Redesigning a minibinder against a uracil DNA glycosylase superfamily protein

The surface covered by the binder in this example was formed by helices, neighboring loops and a little strand of the target, a uracil DNA glycosylase superfamily protein from Pseudomonadota. The binder was a helical miniprotein of 66 residues. All structures and binding effects described here were predicted by computation, and none should be taken as an experimental finding.

Target sequence: MSVGNIDRIKRAVLAQSGIVDKPGKVLYSAGDTLRPHDIYFMGIKPGGTLPTTIRQSLNDLDDGRNEYLDYSWEGRPPGEQKLQKQVRRFLGGLGFDVRGVPASNIVFTRERTVGLHPDLDGDALQSWPIHVEIIDIVKPKAIVAYGSGDKQSPFSYLRDFLCPAEIESIHSEQGNFWCHRFSVEYQGRSLNVVAVPHLTRYSPYTKPAVMRWVAEWIEKAV

Starting binder sequence: MSRSEQERHRARLMARLKKRAAALQDKGEGMSPDERRHLEFIERLIRRLRVLIRIDRLRARRRRRH

Backbone model:
């Protein structure tokens, strides 16, 4: 049941003393998304400057709110900040309702930008055991990530932590940016990963070949 | 990503993981339970990565023969 799963995640978070009292947030989706679902969706890290710690943010798991839909970012109406809209359009183009998708960031600690983060790699390593618990609950066919750089991106951390034998890539149709996908055997099951460039500046929902390439990888997962 | 790029990446990742593991190991009995679990995770990654690096080397030898 999702209530027991929320408690499981709270315990996993509290065990990560290296990050628990840093500013940040674990789940961007409501706690009731901690149940089986076809995808697990993630970005790189929380942005902004809110001082609320990861420990304090655990209270949000019980309130049914979704960061991409129900929160005001940068003074915009809830759900109307650029990245919030991009996420809704991307997931909607893949046939998913954002409210039902378990969503987070590969790194739970908050910083304004990746470049200002004092130890993004260390926090990614500290965050990963919590993702292991979420993945065990959600049992996704695919992890869908936005951020595909070779370093300090959701793609690069997923690649590093899951250690795939092979990676496929296509050009994103924008600049020198690429999309990546791979498959691993994970706890006796196939787990697919697909990553697109960061959605703040990249609109995959306007690129049918990219959208088909992403959707194919979600559908292929068994 | 090409096989050559994947091979170089795996070598760099191995070096980074070994460095982090050594830093945790240097704490000895001063390592917290959370740090101990983190080290165990890093060690599992290192073991899996060794397997992939061995496969990389075998594939590289086969490519040279062809």

The starting design had no reliably modelled position on the target. It served as the first lead, and each step was made from the current lead and compared with it.

The first step put serine in place of Asp34 and methionine in place of Phe41, both in the binder's second helix. Against the current lead, predicted binding was weaker. The pair removed a negative charge and an aromatic ring, but neither design could be placed with confidence, so contacts offered no explanation. The starting design was retained.

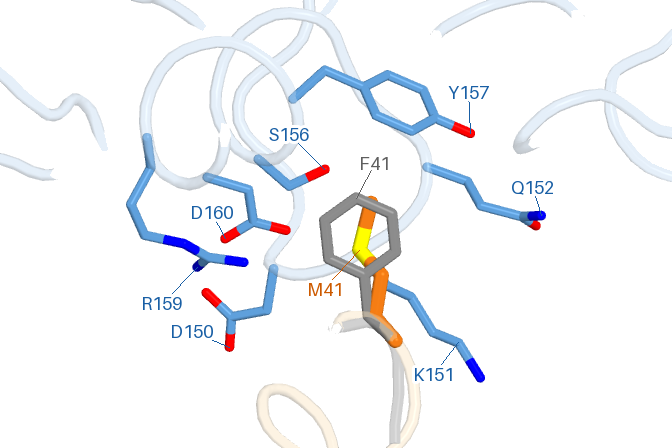
Methionine in place of binder Phe41, with the old binder laid onto the new pose near target Lys151, Arg159 and Asp160; old side chains are gray, new ones orange and target residues blue. Only one of the repeated predictions is pictured each time, with dashes for its possible hydrogen bonds; some don't hold up in repeat predictions, and the text doesn't count them.

Next came threonine in place of Asp34 and valine in place of Phe41. Taken together, they appeared to disfavor binding in the model. Both side chains branch close to the backbone, which tends to suit helices poorly, but with the pose still uncertain, the loss could not be traced to a contact or to either replacement. The lead was unchanged.

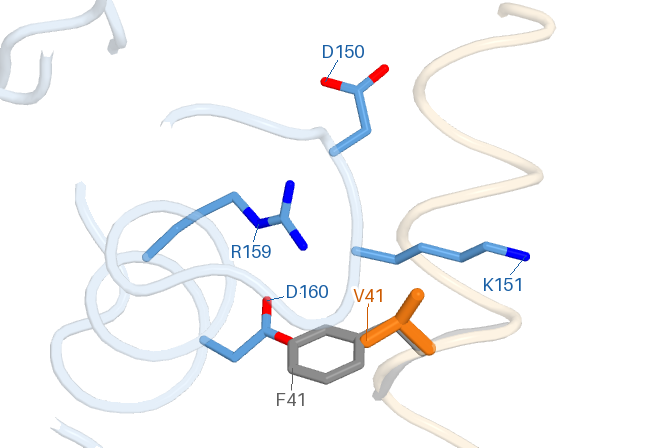
Valine in place of binder Phe41, with the old binder laid onto the new pose near target Asp150, Lys151, Arg159 and Asp160.

The third step evaluated leucine in place of His38, also in the second helix, and the result was predicted to bind more tightly than the current lead. The binder now had a credible pose, in which Leu38 rested against Leu125 on a target helix. A nonpolar side chain probably suited that oily neighbor better than the polar histidine ring had. Leu38 was carried forward.

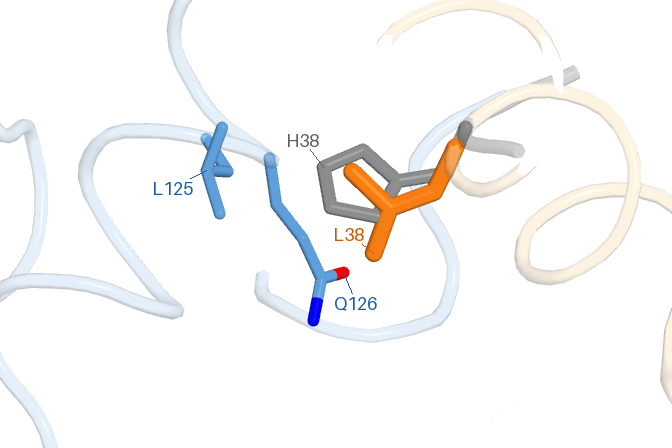
Leucine in place of binder His38, beside target Leu125 and Gln126.

Once leucine was introduced in place of Gln6, in the first helix, the design became a tighter binder by prediction. Glutamine had lain against Ile167 in a target loop, and leucine kept that contact, presumably offering a better hydrophobic match. Binder Arg3 also gained a salt bridge to target Glu166, which may have contributed. Leu6 joined the lead.

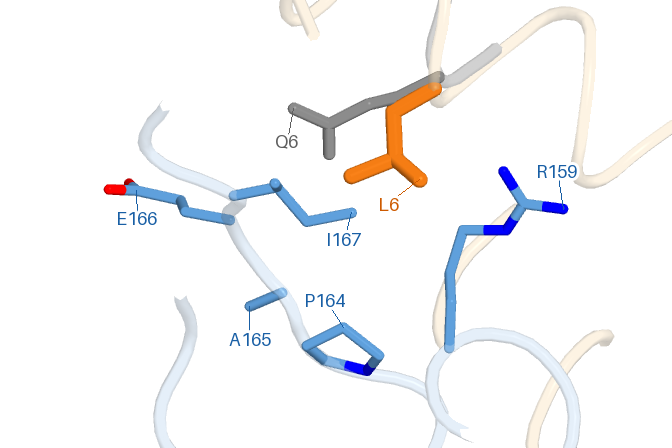
Leucine in place of binder Gln6, with target Arg159 and the stretch from Pro164 to Ile167.

The fifth step set isoleucine in place of Leu52 against the current lead, and predicted binding was much weaker. From the second helix, Leu52 had touched Cys163 in a target loop, whereas the variant had no dependable pose. The two side chains are isomers, so shape or isoleucine's lower preference for helices was a likelier cause than hydrophobicity. Leu52 stayed.

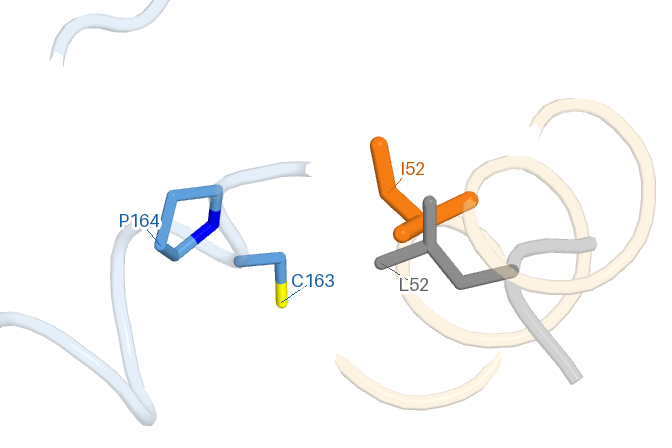
Isoleucine in place of binder Leu52, near target Cys163 and Pro164.

Taken on its own, tryptophan in place of Leu45 appeared to disfavor binding strongly in the model. This second-helix leucine had sat against target Phe161, and with tryptophan the binder could no longer be positioned confidently. The large, rigid indole may have needed more room than the site allowed. The replacement was dropped.

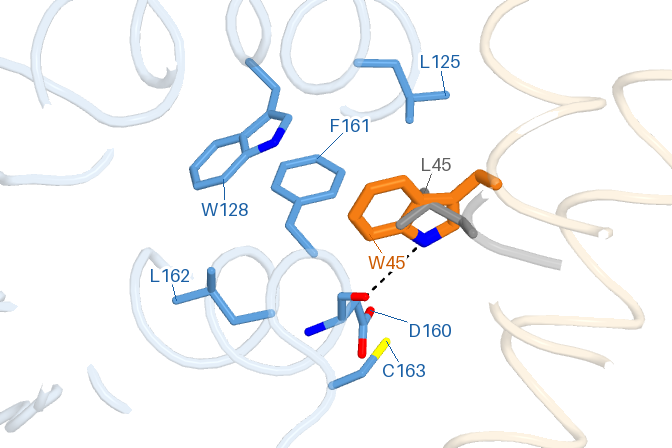
Tryptophan in place of binder Leu45, among target Leu125, Trp128, Phe161 and their neighbors.

The seventh step examined isoleucine in place of Arg10, in the first helix, and gave a design predicted to bind far more loosely than the current lead. Arg10 had formed hydrogen bonds to the target backbone at Pro164 and Ala165, while the variant's placement was uncertain. Isoleucine has neither arginine's reach nor its side-chain hydrogen bond donors, so it probably left this loop unanchored. Arg10 was kept.

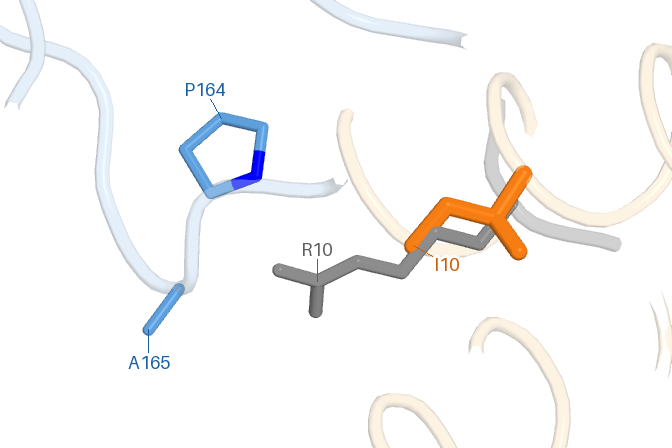
Isoleucine in place of binder Arg10, with the variant laid onto the earlier design's pose beside target Pro164 and Ala165.

With aspartate introduced in place of His9, the design became a much weaker binder in the prediction. This first-helix histidine had hydrogen bonded to target Arg159 and Asp160 and leaned on the arginine. The variant had no trustworthy pose. Although aspartate might have paired with Arg159, repulsion from Asp160 could have outweighed that attraction. The lead stood.

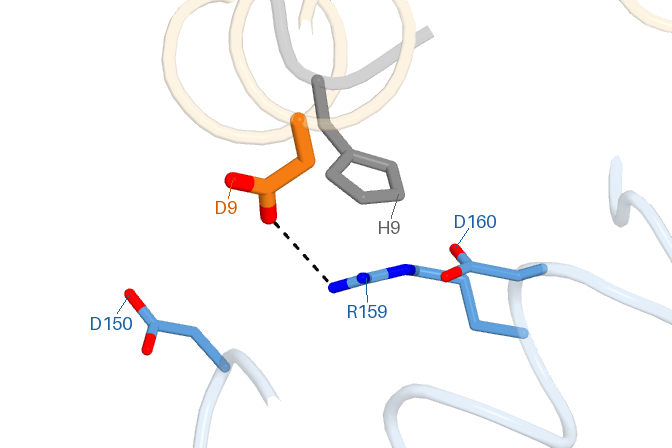
Aspartate in place of binder His9, near target Asp150, Arg159 and Asp160.

The ninth step tried alanine in place of His9. Relative to the current lead, predicted binding was stronger. Alanine only grazed target Arg159, so the histidine's hydrogen bonds were evidently dispensable, and their loss alone could not explain the aspartate result. A small, neutral, helix-favoring residue may have let the first helix settle differently. Binder Leu6 moved from target Ile167 to Arg159, and binder Met1 reached target Phe155.

There were apparent costs as well. Binder Arg3 lost its salt bridge to target Glu166, binder Leu49 left target Cys163, and binder Arg12 came near the similarly charged target Lys151. Ala9 was nevertheless carried forward.

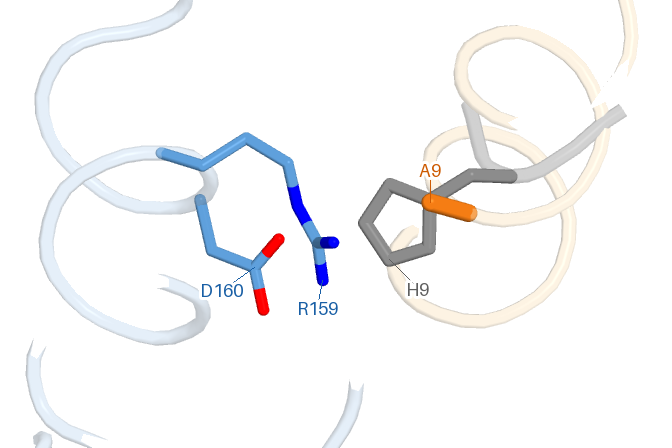
Alanine in place of binder His9, beside target Arg159 and Asp160.

The tenth step combined glycine in place of Asp34 with valine in place of Phe41. As a pair, they appeared to disfavor computed binding. Asp34 had hydrogen bonded to the side chain and backbone of Ser17 in a target loop, whereas glycine made a backbone hydrogen bond to target Gln16. Phe41 had nestled against target Leu125, Trp128 and Phe161, but valine met Pro129 instead.

Binder Leu38 gained contact with target Gln126 and Pro129, and binder Arg20 traded a salt bridge with target Asp119 for a hydrogen bond to Gln126. The binder seemed to have shifted, though this step could not separate the two replacements. Neither was kept.

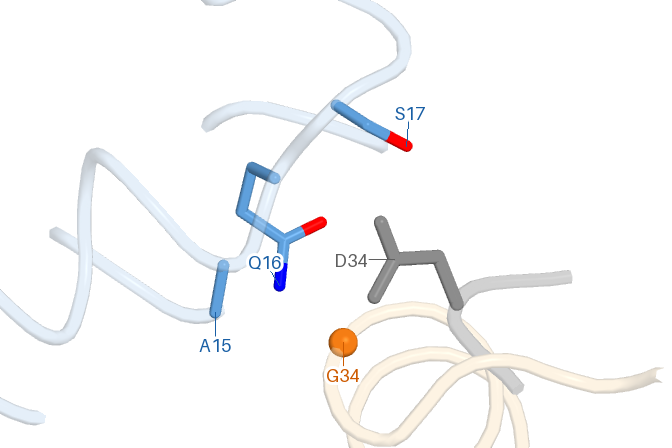
Glycine in place of binder Asp34, beside target Ala15, Gln16 and Ser17.

Under evaluation next were tryptophan in place of Leu17, in the first helix, and leucine in place of Ile42, in the second. The result was expected to bind far more loosely than the current lead. Both positions touched target Leu125 before and after, and tryptophan also reached target Phe161. Farther away, binder Met1, Leu6 and Arg12 parted from target Phe155, Arg159 and Lys151, respectively. Added bulk may have displaced the first helix, but neither replacement was tested alone. Both were discarded.

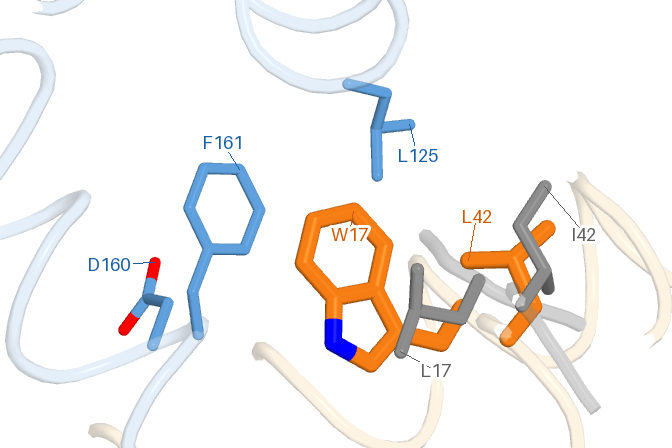
Tryptophan in place of binder Leu17 and leucine in place of Ile42, near target Leu125, Asp160 and Phe161.

Once valine alone was introduced in place of Phe41, the design became a much weaker binder in the model. Valine again exchanged the hydrophobic cluster of target Leu125, Trp128 and Phe161 for Pro129, probably being too short to fill the ring's space. Binder Leu49 regained target Cys163, but binder Arg48 lost a hydrogen bond to the backbone of target Leu162, and binder Met1 and Arg12 again moved away from their neighbors on the target. Valine was thus sufficient for a large predicted loss, which Gly34 may have softened in the tenth step. Phe41 remained.

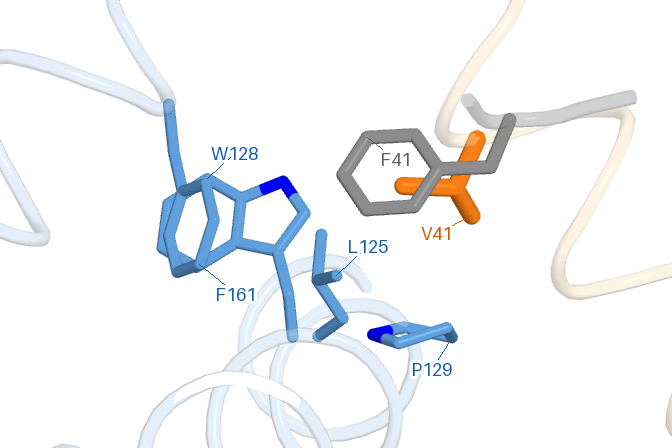
Valine in place of binder Phe41, with target Leu125, Trp128, Pro129 and Phe161.

The thirteenth step compared threonine in place of Phe41 with the current lead, and predicted binding was much weaker. Threonine only brushed target Leu125, Trp128 and Pro129, and did not reach Phe161. It shared valine's small size and added a hydroxyl that was probably ill suited to these nonpolar surroundings. Renewed contact between binder Leu6 and target Ile167 did not compensate, and the lead was retained.

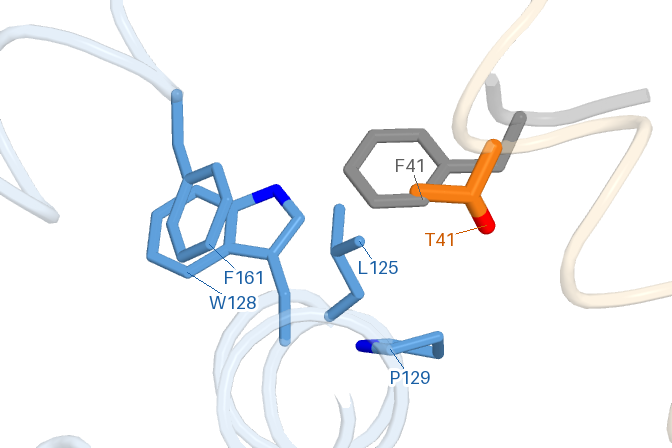
Threonine in place of binder Phe41, with target Leu125, Trp128, Pro129 and Phe161.

The fourteenth step put lysine in place of Arg3 and arginine in place of Ala11, both in the first helix. Taken together, they appeared to favor binding in the model. Arg3 had lacked a steady partner in the current lead, whereas lysine donated a hydrogen bond to the backbone of target Ala165. Position 11 made no lasting contact with either side chain. Binder Met1 left target Phe155, and binder Arg16 lost a salt bridge to target Asp160. The new hydrogen bond was a plausible benefit, but an indirect effect of Arg11 could not be excluded. Both replacements were carried forward.

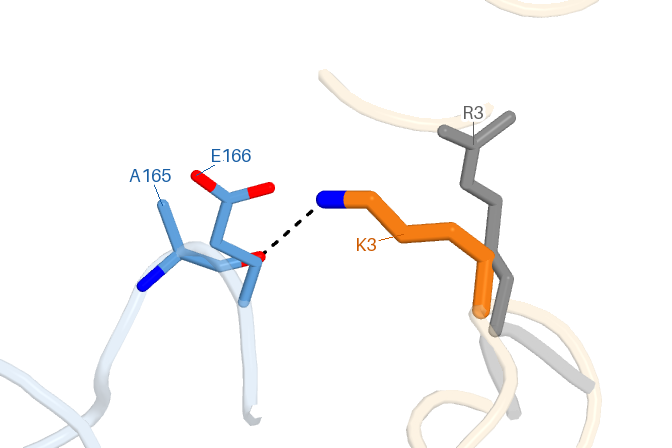
Lysine in place of binder Arg3, beside target Ala165 and Glu166.

Threonine in place of Phe41 was then evaluated in this updated background, and the design was predicted to bind far more loosely than the current lead. The ring's contacts with target Leu125, Trp128 and Phe161 gave way to glancing ones with Leu125 and Pro129. Binder Leu6 gained target Ile167, and binder Arg48 gained a hydrogen bond to the backbone of target Phe161. However, binder Lys3 lost its bond to target Ala165, and binder Arg16 lost its salt bridge to target Asp121. Underfilling the cluster apparently disturbed both helices, and Phe41 was kept.

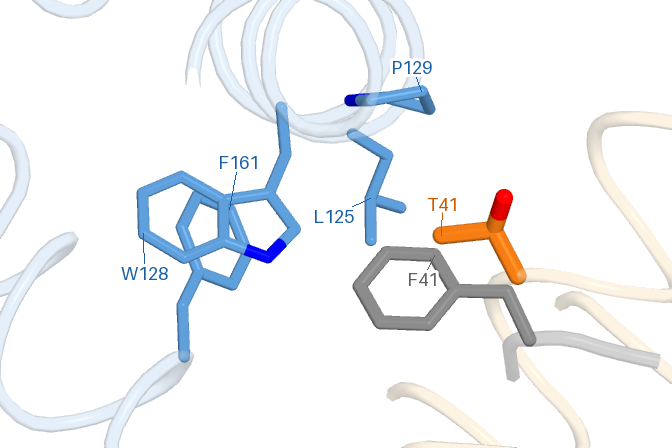
Threonine in place of binder Phe41 in the design carrying Lys3 and Arg11, with target Leu125, Trp128, Pro129 and Phe161.

The best design overall came from the fourteenth step and differed from the start by Lys3, Leu6, Ala9, Arg11 and Leu38. It was predicted to bind far better than the starting design, with a confidently modelled interface.

Final binder sequence: MSKSELERARRRLMARLKKRAAALQDKGEGMSPDERRLLEFIERLIRRLRVLIRIDRLRARRRRRH

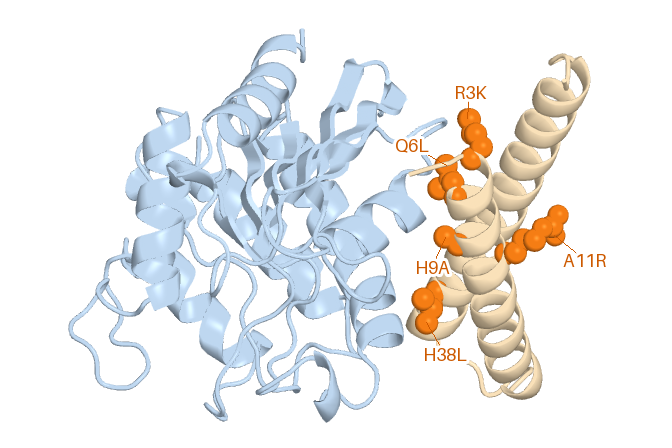
The whole final complex, with the target pale blue, the binder pale orange and the side chains that differ from the start shown as orange spheres.

For this target, the predictions favored a closely fitted hydrophobic core. Binder Phe41 spanned target Leu125, Trp128 and Phe161, supported by aliphatic side chains at binder positions 17, 38 and 42 against Leu125, binder Leu45 against Phe161, and binder Leu52 against Cys163. Along the first helix, they favored leucine at position 6 and a small, neutral residue at position 9, both by target Arg159.

Around that core, the favored design offered long hydrogen bond donors to the target backbone: binder Arg10 to Pro164, Lys3 to Ala165 and Arg48 to Leu162. Binder Arg16 and Arg20 paired with target Asp121 and Asp119, and binder Asp34 bonded to target Ser17. Of these polar residues, only Arg10 was tested by a lone replacement. The predictions argued against valine or threonine at binder position 41, tryptophan at 45, isoleucine at 10 or 52, aspartate at 9, and the combination of Trp17 with Leu42.